The target is Molybdenum cofactor sulfurase middle domain-containing protein from Advenella.

Target sequence, possibly one domain of the protein: MTTSDFQPIYQCPAIAGPVKPAAQLRWLLVDEQSRAVDRDDPALKQIELSIRFDYLVIRAPGMLRLDIPVDVLEDDEEAFEEAQLDGRALRVVSEGQLADAWFSKLLARPIRLVKLHPDEDLTA

Starting minibinder sequence: SKLRELIAKFLDLAEDEKASESEMRELLFEVLTEAEKDAKTKRQIYNFIRNSKQLRRYFAEYVRKANQ

Structure prediction before any mutation:
Amino acid sequence: MTTSDFQPIYQCPAIAGPVKPAAQLRWLLVDEQSRAVDRDDPALKQIELSIRFDYLVIRAPGMLRLDIPVDVLEDDEEAFEEAQLDGRALRVVSEGQLADAWFSKLLARPIRLVKLHPDEDLTA
Amino acid sequence: SKLRELIAKFLDLAEDEKASESEMRELLFEVLTEAEKDAKTKRQIYNFIRNSKQLRRYFAEYVRKANQ
Repeated sequence: MTTSDFQPIYQCPAIAGPVKPAAQLRWLLVDEQSRAVDRDDPALKQIELSIRFDYLVIRAPGMLRLDIPVDVLEDDEEAFEEAQLDGRALRVVSEGQLADAWFSKLLARPIRLVKLHPDEDLTA
Repeated sequence: SKLRELIAKFLDLAEDEKASESEMRELLFEVLTEAEKDAKTKRQIYNFIRNSKQLRRYFAEYVRKANQ
């Protein structure tokens, strides 16, 4: 079995180290039309991820640190909405408007950070 | 939305080394007031402040008081 790199956000560079299954491929960056941002956008390469305790720690040059809790699950099914990734419809929920503004500032256009519904699995 | 616009201003100001403490405090108040019913966003803002030495210095009294 090949050791997989740990990649919490679909569009961001993978990080070395042990995979934390509760955080593996659980987040997606989407635009205003809820379509996944292109993984080839060079601005994404400046994003650095790490795990500290129960937080996904997100950094980029010129930005203050952003922390997203890993283990918080959305318990309101009405909060989920649809996002599109390569023609796949995925159920997602926003991680909050601060995260949205943070990525929008970094990527210089309206972007949202969303978390997949627990039943959605990007590794399949 | 008004909250998204306020947060965008807050992020820009938080990275401006010339920003005054009073500007930051007033903008944060506006953001938190506008986010009153958005608990997820409010929690993010508190965590964001706690993780920045600069912001902690500016908001120590406010954060301490809010946690009483």

All structures and binding effects here are model predictions, so experiments might show something different.

## Candidate 1: L3H/A8K/L11F

What does L3H/A8K/L11F do to the starting design, our first template? In the binder's first helix, L3 rests on target Q97, A8 grazes target A101, and L11 sits against target L98, A101 and W102.

The candidate ranks far lower and is dropped. It has no reliable binding pose, so its contacts are unknown. Phenylalanine may crowd a patch that suits leucine, but any of the mutations could be responsible.

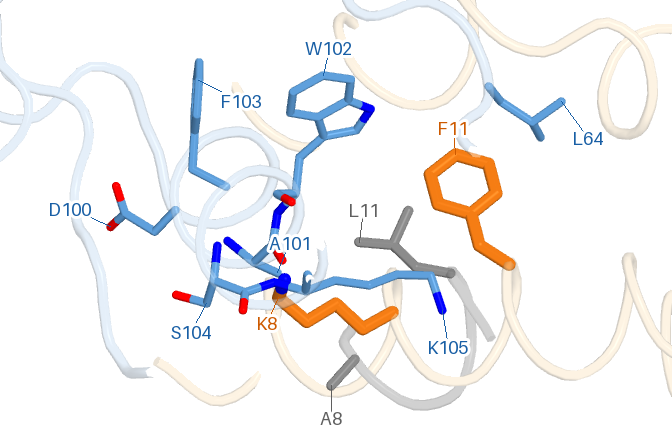
L11F and A8K are overlaid on the template's pose near target A101, W102 and K105, with old side chains gray, new ones orange and target residues blue. Here and below, any dashes link polar atoms that lie close in one sampled model; only those that persist from model to model count as bonds in the text.

## Candidate 2: E15L/N51W

How does E15L/N51W fare? Binder E15, in the first helix, forms a salt bridge with target K105, while N51, in the third, hydrogen-bonds to target D67.

Predicted affinity decreases, and the template stays. L15 lies against target G62, M63 and K105, and W51 against target R65. The added packing apparently does not repay the lost polar bonds.

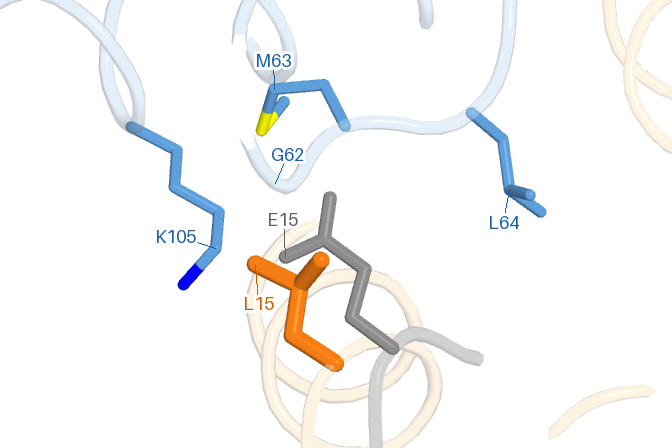
E15L is shown beside target G62, M63, L64 and K105.

## Candidate 3: I7M/E15R/I45V

What follows from I7M/E15R/I45V? Binder I7 nestles against target Q97, L98 and A101, E15 pairs with target K105, and I45, in the third helix, brushes target L98.

The set is predicted to be strongly deleterious and is discarded. No dependable pose emerges. Arginine would put a positive charge beside target K105, a plausible penalty, though the other mutations may also contribute.

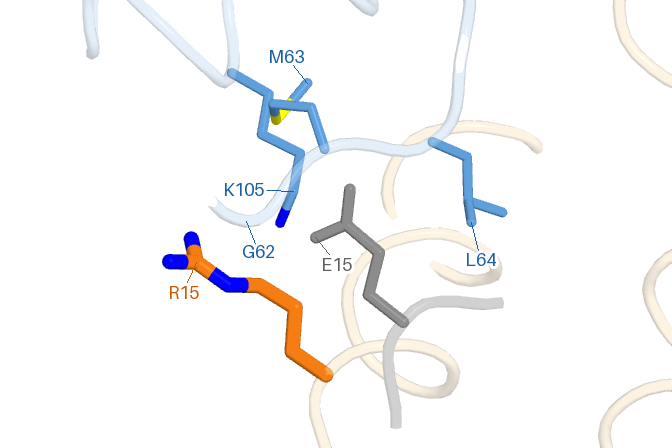
E15R is overlaid on the template's pose near target M63, L64 and K105.

## Candidate 4: E15Q/L27Q/Q44K

Where does E15Q/L27Q/Q44K rank? Binder E15 pairs with target K105, and second-helix L27 has no stable target contact. Loop residue Q44 hydrogen-bonds to the target backbone at E95, L98 and A99 and touches G96 and L98.

It ranks lower than the template, which is kept. Q15 hydrogen-bonds to target K105, and Q27 stays off the interface. K44 gains a salt bridge with target E95 but keeps a backbone bond only there, while binder D38 and K40 lose hydrogen bonds. Thinning this network probably costs more than the new charge pair returns.

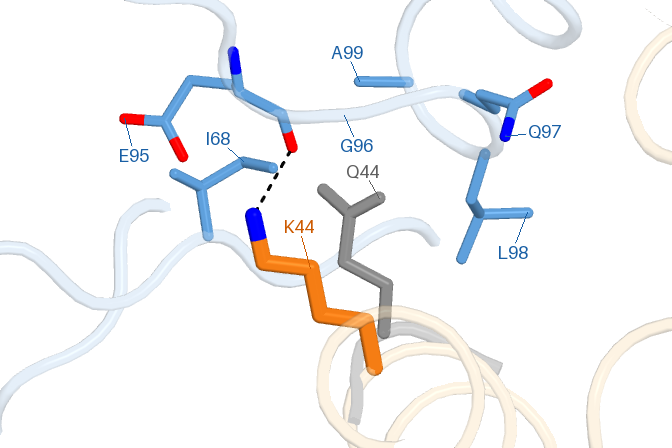
Q44K appears with target I68 and E95 through A99.

## Candidate 5: E15L/K40Q/N51Y

What is the effect of E15L/K40Q/N51Y? Binder E15 and N51 engage target K105 and D67, respectively. K40, in the second helix, forms a salt bridge with target E74, bonds to the S94 backbone and lies along E95 and G96.

Predicted affinity decreases sharply, so nothing is retained. L15 touches target G62, M63 and K105, Q40 bonds to the target backbone at S94 and G96, and Y51 bonds to target R65 and D67. The lost salt bridges may outweigh these gains, and binder L11 also loses contact with target W102.

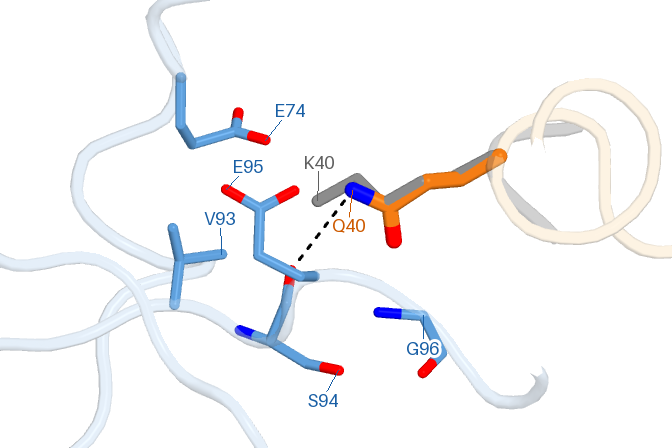
K40Q is drawn with target E74, S94, E95 and G96.

## Candidate 6: I45V/L55R

Does I45V/L55R matter to the interface? In the binder's third helix, I45 only skims target L98, and L55 has no lasting target contact.

The pair ranks far lower and is set aside. V45 still skims target L98, R55 grazes target L64, and binder F48 loses contact with target R65. These small changes hardly explain so large a drop.

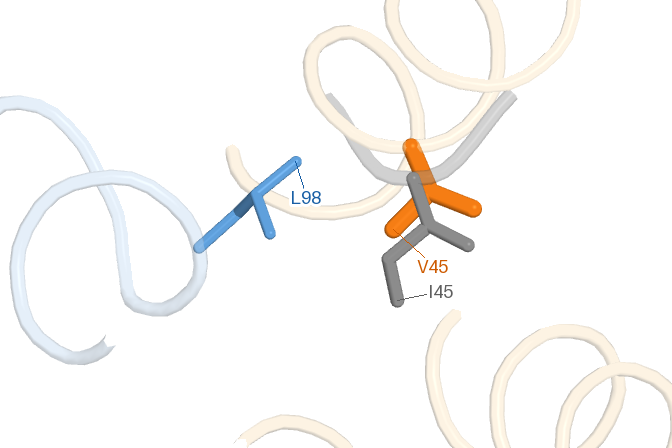
I45V is shown next to target L98.

## Candidate 7: D38Y/F48E/N51K

How does the binder respond to D38Y/F48E/N51K? Its second-helix D38 hydrogen-bonds to target Q97, third-helix F48 presses against target L64, R65 and L98, and N51 bonds to target D67.

These mutations are predicted to be highly deleterious, and the template stands. The pose is uncertain. Placing a charge where an aromatic ring covered leucines is a likely cost, although F48E is not tested alone.

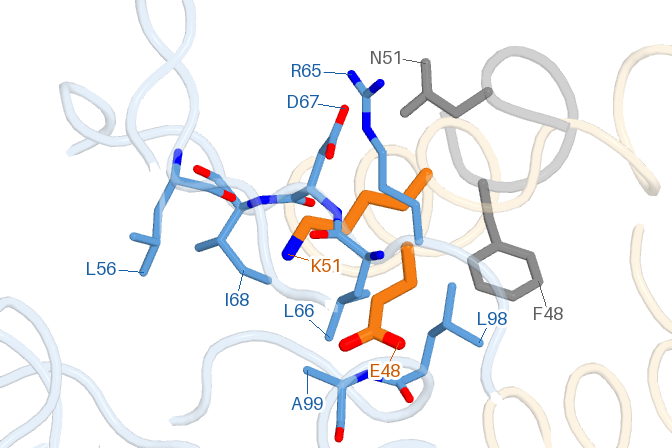
F48E and N51K are overlaid on the template's pose near target R65, D67 and L98.

## Candidate 8: E15D/Q44H/F48K

What happens with E15D/Q44H/F48K? Binder E15 pairs with target K105, Q44 bonds to the target backbone around L98, and F48 covers target L64, R65 and L98.

The candidate ranks far lower and is dropped. It cannot be placed reliably on the target. Another charge at position 48 may suit the leucines poorly, and histidine may fail to reproduce glutamine's hydrogen bonds.

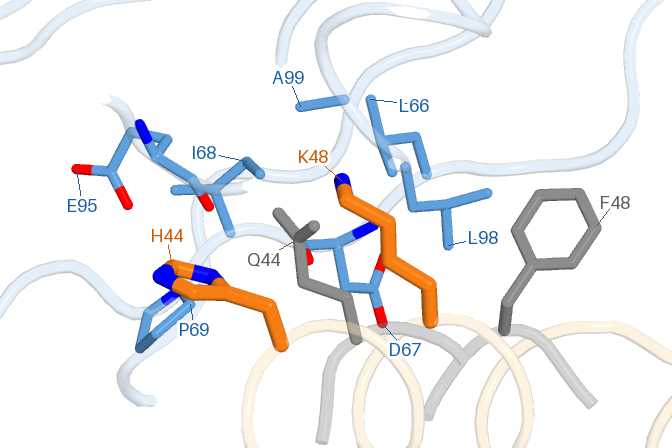
Q44H and F48K are overlaid on the template's pose near target D67, E95, L98 and A99.

## Candidate 9: A14V/K40S/Q44F

What does A14V/K40S/Q44F bring? First-helix A14 touches target L64, while binder K40 and Q44 bond to the target backbone between S94 and A99, with K40 also reaching target E74.

Predicted affinity decreases greatly, leaving the template in place. No trustworthy pose results. Serine is probably too short to stand in for lysine, and a phenylalanine side chain cannot supply glutamine's hydrogen bonds.

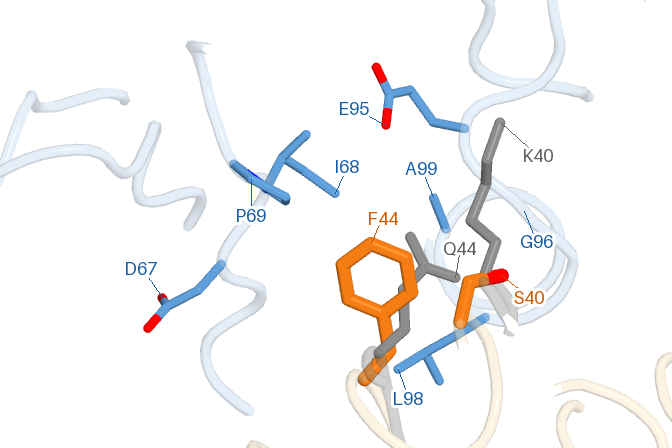
Q44F and K40S appear with target P69, E95, G96 and L98.

## Candidate 10: R4L/Y46P

How does R4L/Y46P compare? First-helix R4 only brushes target Q97, D100 and R112, and Y46, early in the binder's third helix, has no stable target contact.

It ranks higher and becomes the template. L4 settles against target Q97, D100 and A101, and its backbone hydrogen-bonds to Q97. P46 makes no lasting contact. Binder F48 takes over target W102 from L11, while K40 loses its salt bridge and T41 its hydrogen bond. Leucine's closer fit may explain the gain, though proline could also help by reshaping the start of its helix.

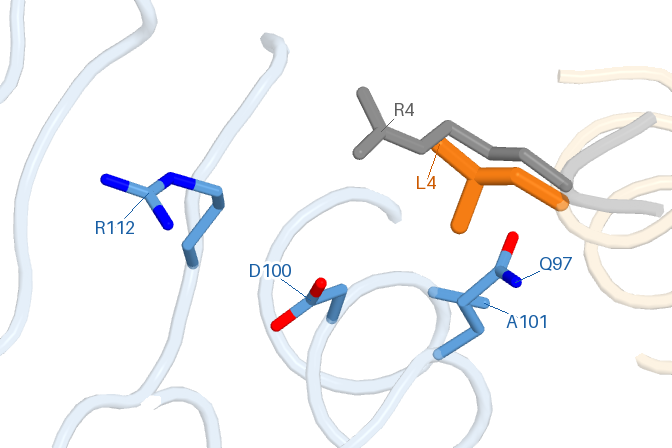
R4L is shown with target Q97, D100, A101 and R112.

## Candidate 11: E15W/R50H

What does E15W/R50H do to this template? Binder E15 pairs with target K105, and third-helix R50 forms a salt bridge with target D67 close to the like-charged target R65.

The pair is predicted to be deleterious and is not kept. In a different pose, W15 bonds to the target's G62 backbone and leans on K105, while H50 meets target Y55, P69 and V72. Losing the salt bridges may matter, but the rearrangement obscures the cause.

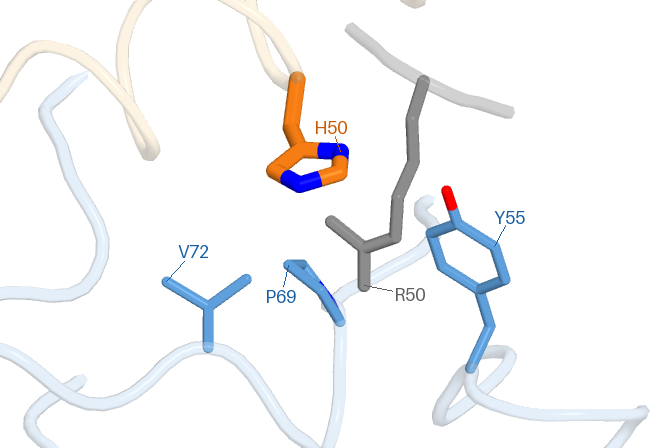
R50H is drawn near target Y55, P69 and V72, with the old binder overlaid on the new pose.

## Candidate 12: Q44L/R50T

Where does Q44L/R50T land? Binder Q44 now only grazes target E95 and L98, while R50 pairs with target D67 beside R65.

It ranks far lower, and the template is unchanged. Without a reliable pose, the cause is unclear. Losing the charge pair or exposing a leucine on the loop might contribute.

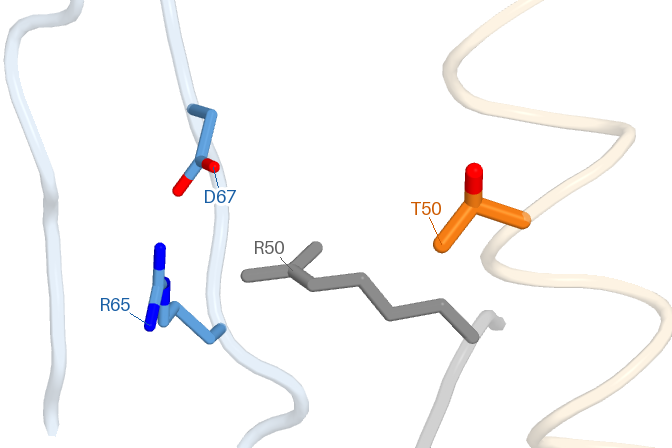
R50T is overlaid on the template's pose beside target R65 and D67.

## Candidate 13: E15M/I45E

What comes of E15M/I45E? Binder E15 still forms its salt bridge with target K105, and I45 now has no consistent target contact.

Predicted affinity increases, and both mutations enter the template. M15 lies across target M63, L64 and K105, while E45 stays off the interface. The pose shifts: binder L11 and N51 gain contact with target L98, and binder R50 with target P69, while binder F48 leaves target L64. Flexible methionine reaches L64, as leucine and tryptophan at position 15 do not, which may help. Its effect cannot be separated from that of I45E.

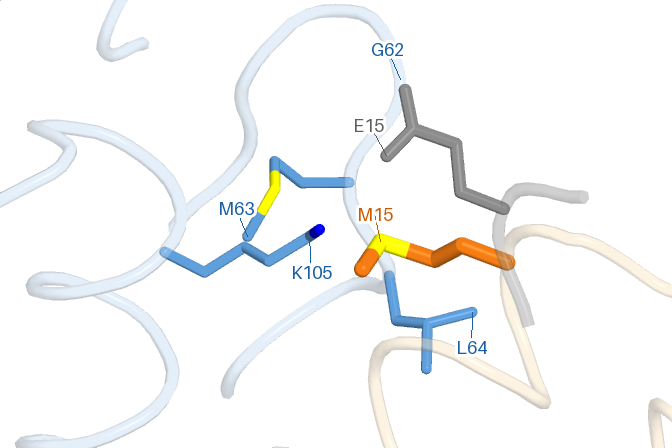
E15M appears beside target G62, M63, L64 and K105.

## Candidate 14: I7L/M15R

How does I7L/M15R perform? Binder I7 fits against target Q97, L98 and A101, and M15 against target M63, L64 and K105.

The combination is predicted to be strongly deleterious and is discarded. L7 keeps the same partners, whereas R15 trades target M63 and L64 for G62 and brings its charge close to K105. Repulsion and lost packing seem the likelier causes, though leucine's different shape may count too.

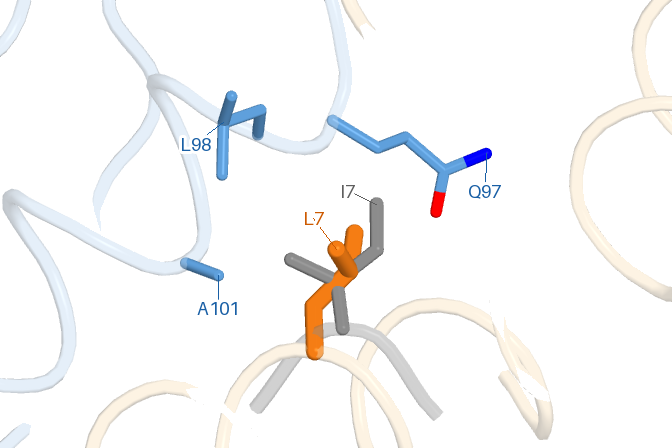
I7L is shown against target Q97, L98 and A101.

## Candidate 15: Q44S/N51A

What if Q44S/N51A shortens two side chains? Binder Q44 no longer has a stable target contact, and N51 rests on target L98.

The change is predicted to be roughly neutral, so the template stays. S44 remains uninvolved, and A51 just grazes target L98. Neither original side chain seems essential in this pose.

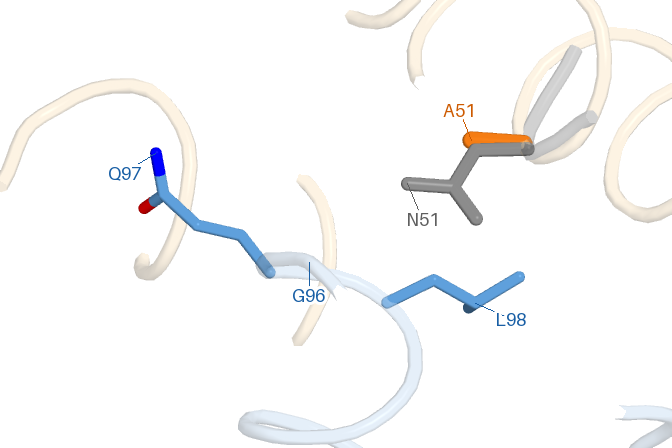
N51A is drawn with target G96, Q97 and L98.

## Candidate 16: S1H/Q54K

What results from S1H/Q54K? The binder's N-terminal S1 hydrogen-bonds to target Q97. Third-helix Q54 bonds to the backbone of target D67 and touches D67 and L98.

The candidate ranks far lower and is dropped. Its placement is unreliable. Although target D67 is acidic, lysine may be a poor substitute for an amide that bonds to backbone beside a leucine. S1H could also be responsible.

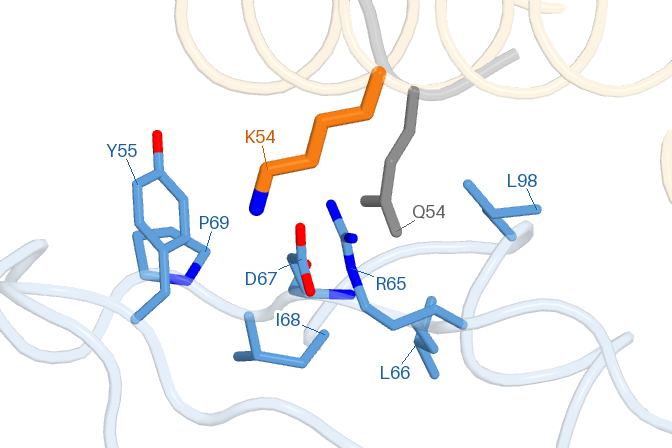
Q54K is overlaid on the template's pose near target R65, D67 and L98.

## Candidate 17: D16N/F29A/F59A

Does D16N/F29A/F59A alter the ranking? These binder residues, one in each helix, have no persistent target contacts.

It ranks lower, and the template is kept. The replacements also stay off the interface, so contacts offer no explanation. Removing large phenylalanines might loosen the binder's own fold.

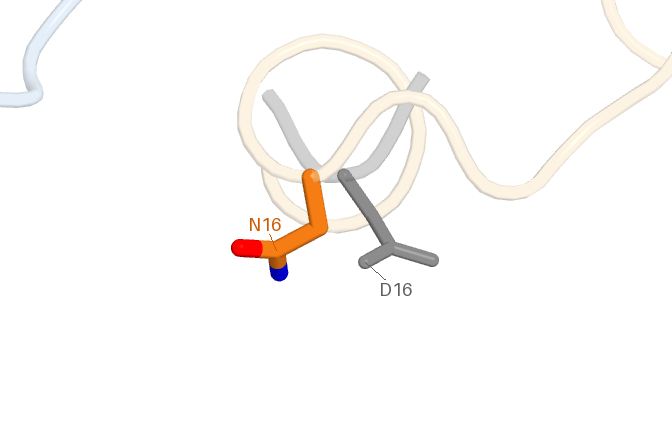
D16N is shown with no target residue near enough to draw.

## Candidate 18: L27Q/R50T/Q54N

How does L27Q/R50T/Q54N fare? Binder L27 is off the interface, R50 now touches target P69 and forms a salt bridge and backbone bond with target E95, and Q54 engages target D67 and L98.

The set is predicted to be beneficial and is carried forward. Q27 remains uninvolved, T50 keeps only target P69, and N54 preserves glutamine's contacts. Binder P46 and N47 now reach target V72 and G96, respectively, and binder K53 hydrogen-bonds to target Y55. Shorter side chains may let the third helix settle closer. L27Q and R50T each appear in a lower-ranked candidate too, suggesting that the pose or accompanying mutations matter.

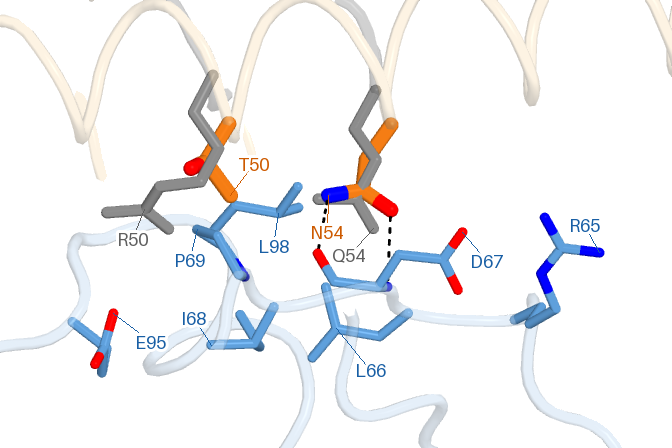
Q54N and R50T appear with target D67, P69, E95 and L98.

## Candidate 19: S22Q/L55M

What does S22Q/L55M change? Second-helix S22 has no stable target contact, while binder L55 now sits against target L98.

Predicted affinity decreases, and the template stands. Q22 stays off the interface and M55 still meets target L98, so the contacts leave the drop unexplained.

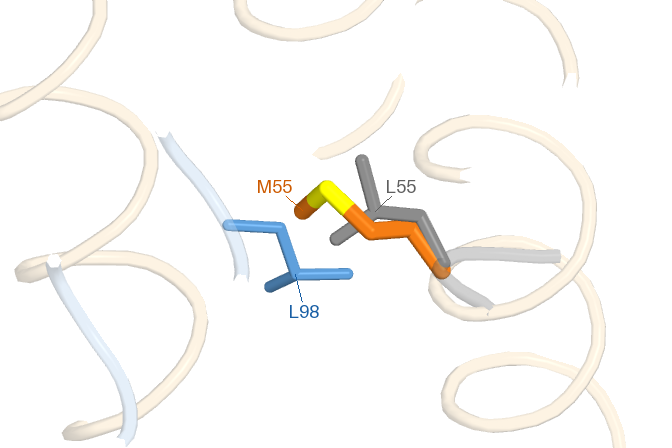
L55M is shown beside target L98.

## The resulting design

Candidate 18 is the best overall and ranks far higher than the start, carrying R4L/E15M/L27Q/I45E/Y46P/R50T/Q54N. Its interface is predicted with confidence.

Final sequence: SKLLELIAKFLDLAMDEKASESEMREQLFEVLTEAEKDAKTKRQEPNFITNSKNLRRYFAEYVRKANQ

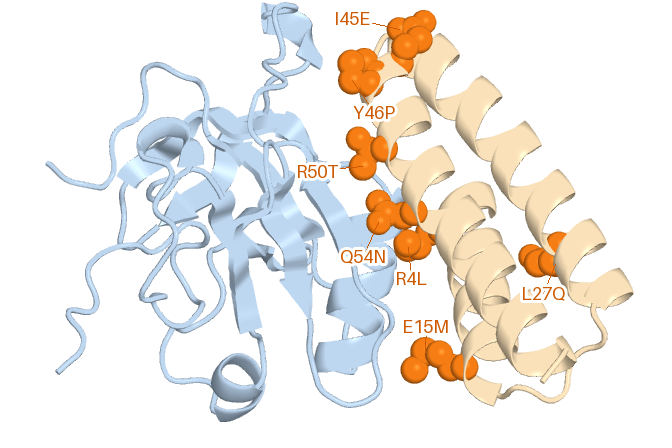
The final complex shows the target in pale blue and the binder in pale orange, with side chains that differ from the start as orange spheres.

## What this target wants

The predictions favor aliphatic side chains along the binder's first helix. L3, L4, I7 and L11 together cover target Q97, L98 and A101, and M15 extends that surface to target M63, L64 and K105. Binder D12 supplies a negative partner for K105.

Along the third helix, the favored design has compact P46, N47 and T50 against target V72, G96 and P69, respectively. Binder N51, N54, L55 and Y58 gather around target L98, with the amide at 54 also bonding to the target's D67 backbone. Polar contacts complete the site: binder R43 pairs with target D76 and E78, binder R57 pairs with target D67, and binder K53 bonds to target Y55.

The predictions disfavor candidates with arginine at binder position 15, a charge at 48, a positive charge at 54 or 55, an aromatic ring at 11 or 51, or alanines replacing F29 and F59. Every candidate combines mutations, so these preferences are inferences, and they can depend on the pose, as the fading role of binder Q44 suggests.